Minibinder design against a clostridial ToxN/AbiQ family toxin

Target, a type III toxin-antitoxin system toxin from Clostridia: MKIAFYNVDLDYIDYLKKFESAHRGFTRVPNVQYRSGNNKFFYGTVLNIQRIDYFVPISSKQHNREDDIQIKPKNDKYCKEYATLRFVYMLPIPHQCITMLNISEISNNIQKERVRKEFAYCWKFKT

Starting binder, 63 residues: MLILIIRAKNGRVLTAEITQLSEMANLSESAYKRIARRGLRYLSGGDPEEVRVEIIEEDDDDF

Predicted structure:
């Protein structure tokens, strides 16, 4: 599977939340929309189990748990404003429920440039 | 690639392929165990007792 950023079908996310809540009494499926209404992007694939591909949400907030990976847009070890791959919220997502993110089509230029830098950093993860 | 060997309570052995080896190789063993448990949360019967991390070249002789 090619390394990329993705958008995820919100109906699938809602389905997964409901299914998990019914079976477990609670859910650990995260909220995938910001308060602005924009969706969080996912990074993947990162894991395959029994032919099921897993994707990790990209948080705009800084986190440093042992299973977090920090994305520093300028490869600057002193950067205090970085995004985070949050493996605690990793999800299995069927391929029909993901769409590859086209970074060039992002309308907000500040967001577009931040996402480009994040993707360039993540390119180091290939192979 | 990085392969996780996962042992479930019912004796099943599962393999998980991690495709971002260079950066994920910096994670601790306990981080890999958390990631494996997270992945198994969404699989039927997934309740691992044990997670083991092995780095395996792709070849014809795997499990």
């Amino acid at each position: 599977m090619k390394i990329a950023f993705y958008n995820v079908d919100l109906d699938y996310i809602d389905y997964l939340k409901k299914f998990e809540s019914a079976h477990r009494g609670f859910t650990r499926v995260p909220n995938v929309q910001y308060r602005s209404g924009n969706n969080k992007f996912f990074y993947g694939t990162v894991l395959n189990i029994q032919r099921i591909d897993y994707f990790v949400p990209i948080s705009s907030k800084q986190h440093n748990r042992e299973d977090d990976i920090q994305i520093k847009p300028k490869n600057d070890k002193y950067c205090k404003e970085y995004a985070t791959l949050r493996f605690v919220y990793m999800l299995p997502i069927p391929h029909q429920c993901i769409t590859m993110l086209n970074i060039s089509e992002i309308s907000n230029n500040i967001q577009k440039e931040r996402v480009r830098k994040e993707f360039a950093y993540c390119w180091k993860f290939k192979t | 690639m990085l392969i996780l060997i996962i042992r479930a309570k019912n004796g099943r052995v599962l393999t998980a392929e991690i495709t971002q080896l260079s950066e994920m190789a910096n994670l601790s063993e306990s981080a890999y165990k958390r990631i494996a448990r997270r992945g198994l949360r969404y699989l039927s019967g997934g309740d691992p007792e044990e997670v083991r991390v092995e780095i395996i070249e792709e070849d014809d002789d795997d499990f």

The site ran from the target strand around Leu47 and Ile49, across Phe87 and Met90, to a patch formed by Leu16, Val29, Leu91 and Pro92, with acidic Glu66 and Asp67 on one flank. The binder met it with its second strand, its helix and the connecting loop. All structures and outcomes here were computed, with no experimental affinity measurements behind them. Each round modified the incumbent, the best design up to that point.

Round 1 tried S22E, A31Q, R38I and V51A. Ser22 had hydrogen-bonded to the target backbone, Ala31 lay against target Glu66 and Asp67, Arg38 bonded to the backbone of target Arg28, Val88 and Met90, and Val51 had no lasting contact. Together they shifted predicted binding unfavorably. Gln31 gained a hydrogen bond, but Glu22 lost contact and Ile38 kept only nonpolar packing, so lost polar anchors may explain the decline.

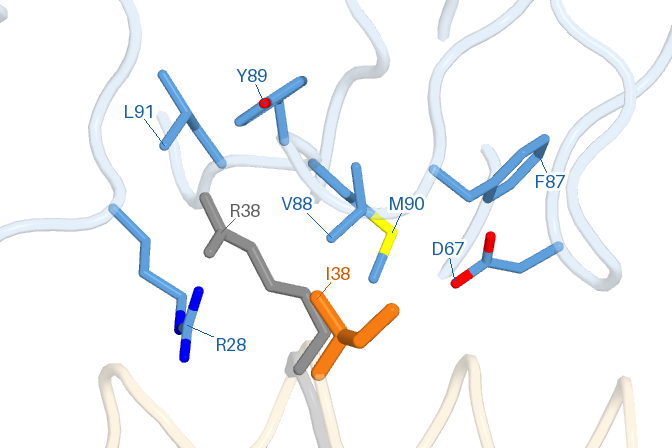
R38I near target Arg28, Val88 and Met90, with the old side chain gray, the new one orange and target residues blue. In every panel, a dashed line is a polar contact in that particular model; the discussion ignores those that don't recur across predictions.

Round 2 combined L4V, E23D, G39E and Y42F. Leu4 had grazed target Leu47, Glu23 was free, and the Gly39 backbone bonded to target Tyr54. Tyr42 sat in the target's Leu16 patch, hydrogen-bonded to Glu20. Predicted binding fell sharply, and no reliable pose emerged. Glutamate may have crowded the close approach at position 39, and phenylalanine lacks tyrosine's hydroxyl, but neither was tested alone.

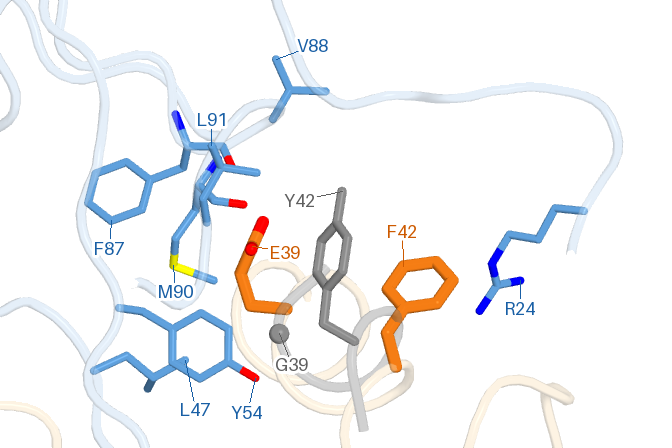
Y42F and G39E overlaid on the earlier pose, near target Tyr54, Met90 and Leu91.

Round 3 applied Y42R and L43K to the same tyrosine and its neighbor, which rested on target Ile49. In their presence, modeled binding appeared greatly diminished, with no dependable placement. Putting two positive charges against largely hydrophobic surface was the likely cost.

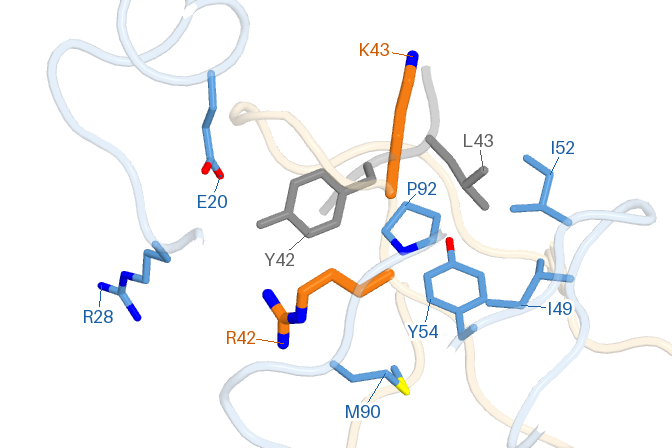
Y42R and L43K overlaid on the earlier pose, near target Glu20, Ile49 and Pro92.

Round 4 introduced E17R, L21D, E23T and Y42W. Glu17 had paired backbones with target Asn48, Leu21 brushed the target's C-terminus, Glu23 was free, and Tyr42 occupied its patch. This binder was a stronger predicted hit and became the incumbent. Arg17 kept the pairing, Asp21 hydrogen-bonded to target Tyr43, and Thr23 met target Tyr43 and Ile69. Trp42 gave up the Glu20 hydrogen bond but also reached target Tyr54. The larger ring and better-engaged loop could both have helped.

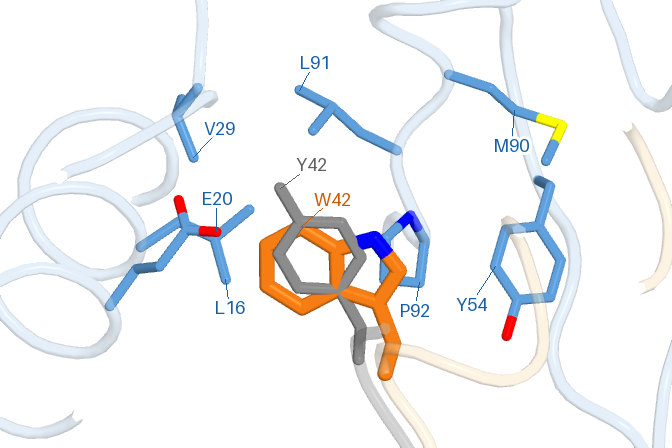
Y42W among target Leu16, Val29, Tyr54, Leu91 and Pro92.

Round 5 tested L27W and R34M. Leu27 had contacted target Asp67, Ile69 and Phe87, while Arg34 formed a salt bridge with target Glu66. The modeled pair appeared to impair binding. Trp27 found no new partners and Met34 could not keep the bridge, suggesting that this acidic flank preferred a positive charge.

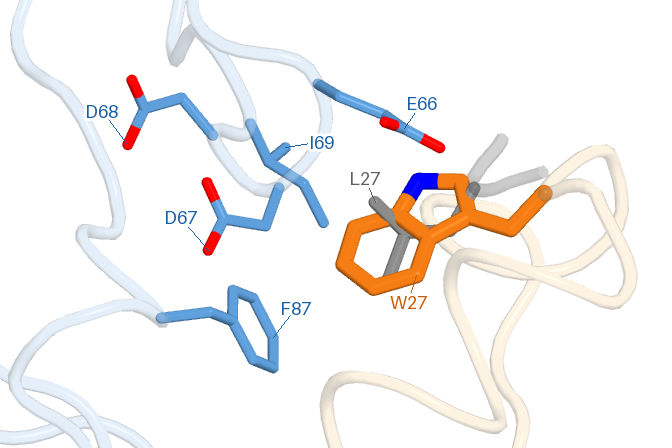
L27W beside target Asp67, Ile69 and Phe87.

Round 6 made T15V, A31R and L43F. Thr15 had skimmed the target strand, Ala31 lay against target Glu66 and Asp67, and Leu43 touched target Ile49 and Ile52. These substitutions rendered the binder more potent in prediction and were kept. Val15 paired backbones with target Gln50, Arg31 formed a salt bridge with target Asp67, and Phe43 added Gln50 to its partners. Valine's preference for strands, the complementary charge and the broader ring were all plausible contributors.

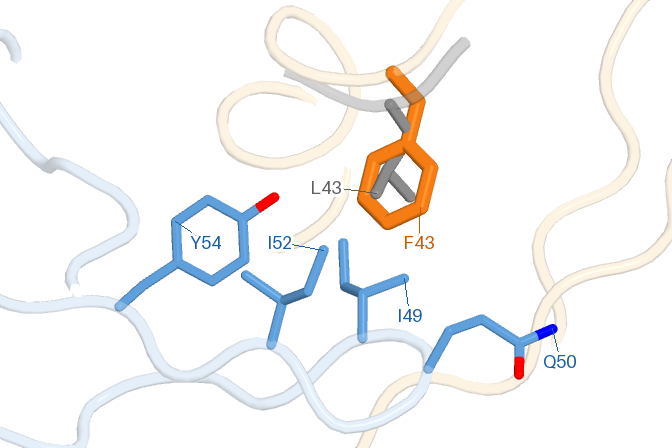
L43F against target Ile49, Gln50 and Ile52.

Round 7 tried A36I and V53I. Ala36 had been just within reach of target Leu47 and Ile49, and Val53 had no stable contact. Placed in the incumbent, they shifted computed binding unfavorably. Ile36 pressed on Leu47 while binder Ile18 lost it, and Ile53 stayed uninvolved. The added bulk may have displaced existing packing.

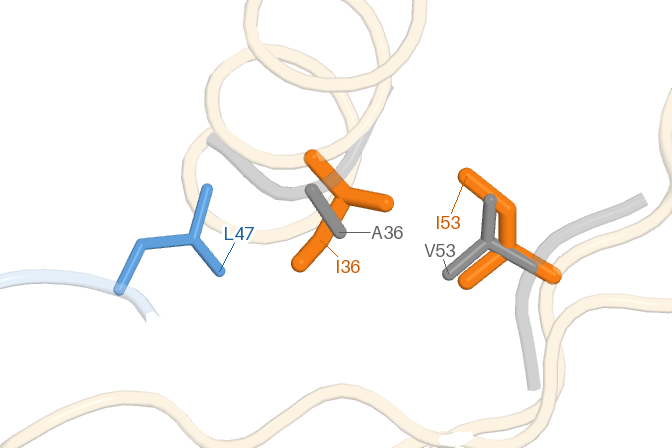
A36I and V53I, with target Leu47.

Round 8 paired T19A with G46I. Thr19 had rested on target Ile3, and Gly46 had no steady partner. Predicted binding went up, and both were carried forward. Ala19 retained Ile3 and Ile46 made no lasting contact, although binder Leu40 now reached target Ile49. The contacts did not clearly explain the gain.

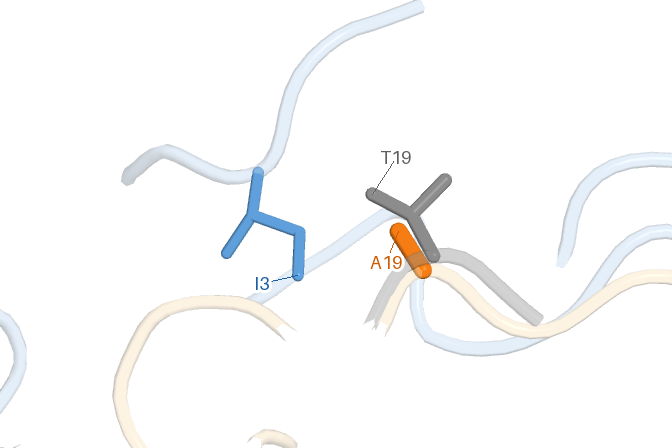
T19A beside target Ile3.

Round 9 introduced I18D and D21S. Ile18 had lain on target Leu47, while Asp21 by now only brushed the target. With these present, predicted binding appeared much diminished. Both new residues made only glancing contacts, and binder Leu14 and Ala19 lost packing too. Replacing a hydrophobic strand residue with a charge probably loosened this edge.

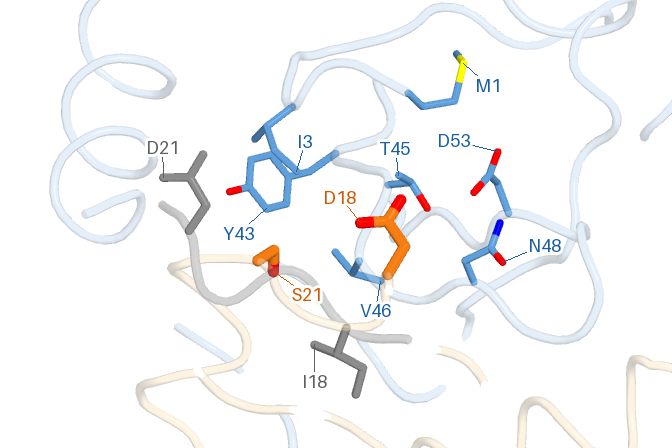
D21S and I18D near target Tyr43, Val46 and Asn48.

Round 10 changed the strand with V15L, A16E and R17M. Val15 and Arg17 had paired with the backbone of target Gln50 and Asn48, and Ala16 faced target Ile49. The result was a far weaker predicted hit. Leu15 and Met17 touched Ile49, Glu16 scarcely did, and the Asn48 pairing passed to binder Ile18. The strand seemed to have slipped register, perhaps because glutamate suited Ile49 poorly.

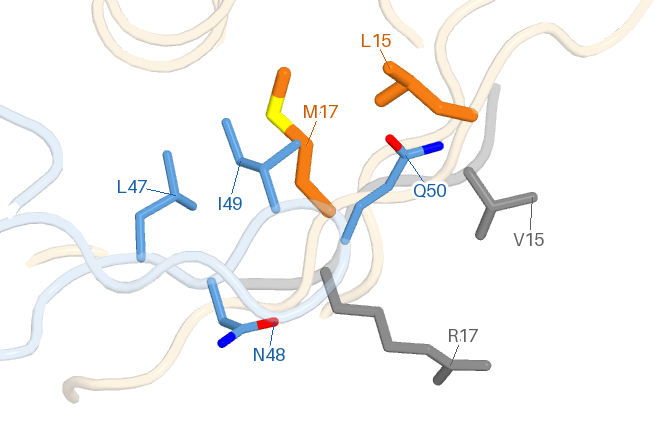
V15L and R17M along target Leu47 to Gln50, with the old binder overlaid on the new pose.

Round 11 combined A19L, D21W, I35A and R38E. Ala19 had touched target Ile3, and Asp21 was peripheral. Ile35 covered target Leu47, Phe87 and Met90, and Arg38 now bridged to target Asp67. In the model, the set appeared to impair binding severely, leaving no credible pose. A cavity at position 35 and charge repulsion at 38 were likely causes.

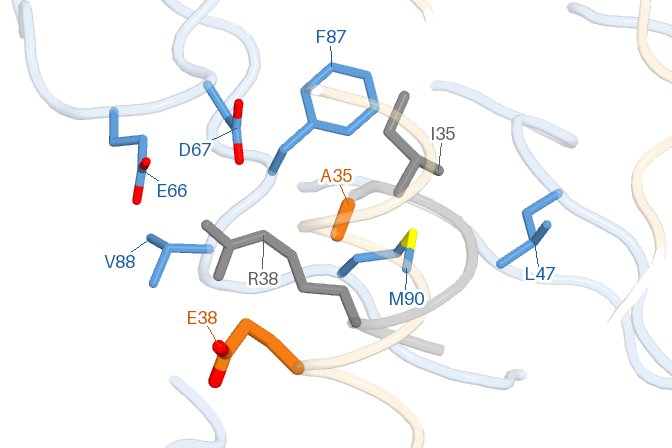
R38E and I35A overlaid on the earlier pose, near target Asp67, Phe87 and Met90.

Round 12 tested A19N and R41Q. Ala19 had sat on target Ile3, and Arg41 bridged to target Glu20 while lying near the like-charged target Arg28. The pair left the binder about as potent in prediction, and the incumbent stayed. Asn19 added hydrogen bonds to the backbone of target Met1 and Thr45, and Gln41 bonded to Arg28. These bonds and the relieved repulsion may have offset the lost salt bridge.

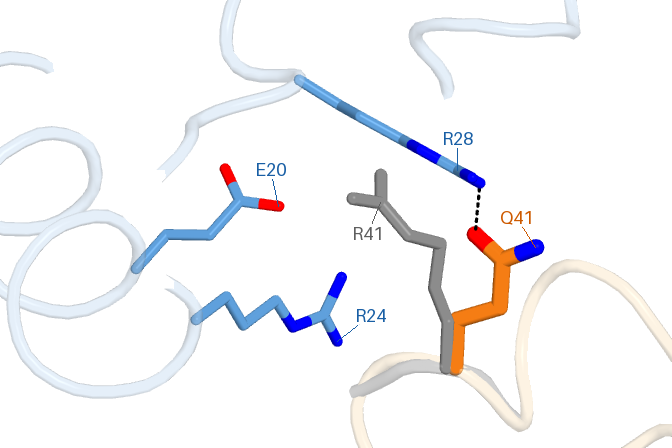
R41Q among target Glu20, Arg24 and Arg28.

Round 13 applied A25P, I35L and F43R. Ala25 had been free, Ile35 covered target Leu47, Phe87 and Met90, and Phe43 lay on target Ile49 and Ile52. They moved predicted binding in an unfavorable direction. Pro25 made little contact, Leu35 missed Leu47, and Arg43 only grazed the isoleucines. Thinner hydrophobic packing was the probable reason.

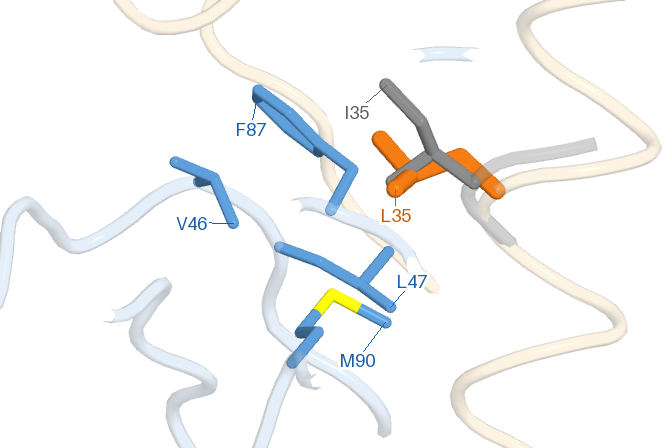
I35L near target Leu47, Phe87 and Met90.

Round 14 made I6E, V15A and R41N. Ile6 had lightly touched target Ile49, Val15 paired with target Gln50, and Arg41 bridged to target Glu20. Computed binding dropped steeply, with no trustworthy pose. Since losing that bridge had been tolerated in round 12, destabilization of the binder's strands seemed the likelier cause.

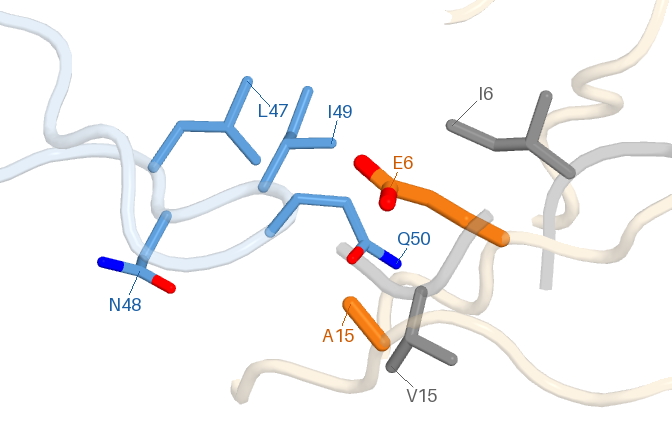
V15A and I6E overlaid on the earlier pose, near target Ile49 and Gln50.

Round 15 tried Q20H, A25N, I35M and G39M. Gln20 and Ala25 had no steady partners, Ile35 held its hydrophobic contacts, and the Gly39 backbone bonded to target Tyr54. In their presence, predicted binding appeared strongly diminished. His20 and Asn25 added little. Met39 packed against target Leu47, Tyr54 and Met90, while Met35 and binder Ile18 lost Leu47. The new side chain at 39 may have wedged the surfaces apart.

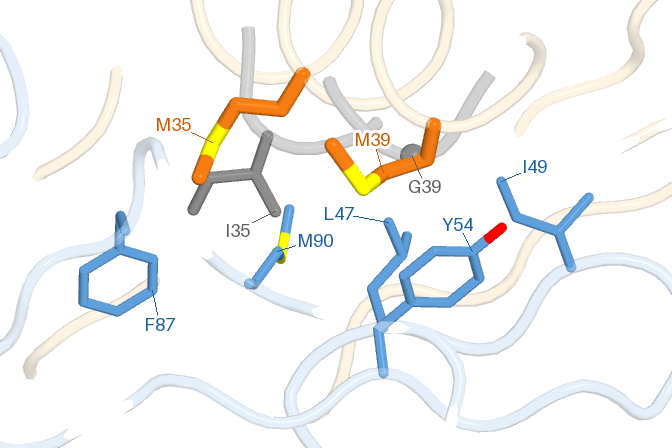
G39M and I35M near target Leu47, Tyr54 and Met90.

Round 16 combined L27F, I35A and A36G. Leu27 had touched target Ile69, Ile35 covered target Leu47, Phe87 and Met90, and Ala36 grazed the target strand. This binder was a much weaker predicted hit and could not be placed reliably. Alanine probably left a gap, and glycine may have weakened the helix.

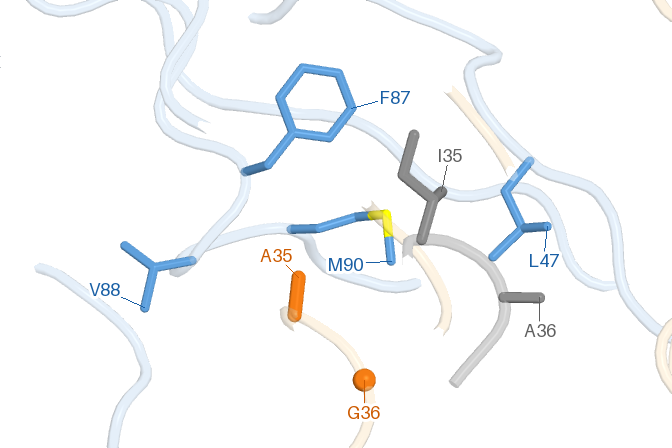
I35A and A36G overlaid on the earlier pose, near target Leu47, Phe87 and Met90.

The best design was the round 8 incumbent, carrying the substitutions of rounds 4, 6 and 8. It had a confidently modeled interface and far better predicted binding than the start.

Final binder: MLILIIRAKNGRVLVARIAQDSTMANLSESRYKRIARRGLRWFSGIDPEEVRVEIIEEDDDDF

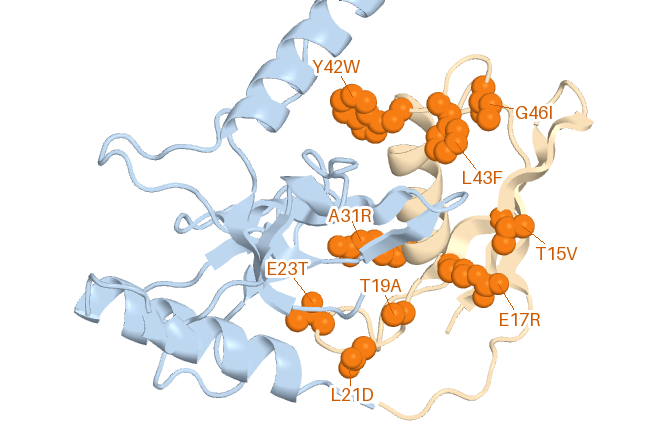
The final complex, with the target pale blue, the binder pale orange and side chains differing from the start as orange spheres.

Although no substitution was tested alone, the predictions favored a binder strand paired in register with target Asn48 and Gln50, with valine at 15, alanine at 16 and isoleucine at 18. They favored isoleucine at 35 over target Leu47, Phe87 and Met90, tryptophan at 42 in the Leu16 patch, and phenylalanine at 43 on target Ile49 and Ile52. Arginines at 31, 34 and 38 suited target Asp67, while positions 19 and 41 tolerated neutral polar residues. The predictions disfavored added bulk at 36 or 39, a smaller residue at 35, loss of positive charge at 34 or 38, and charges at 16, 18, 42 or 43, where the binder faced hydrophobic surface.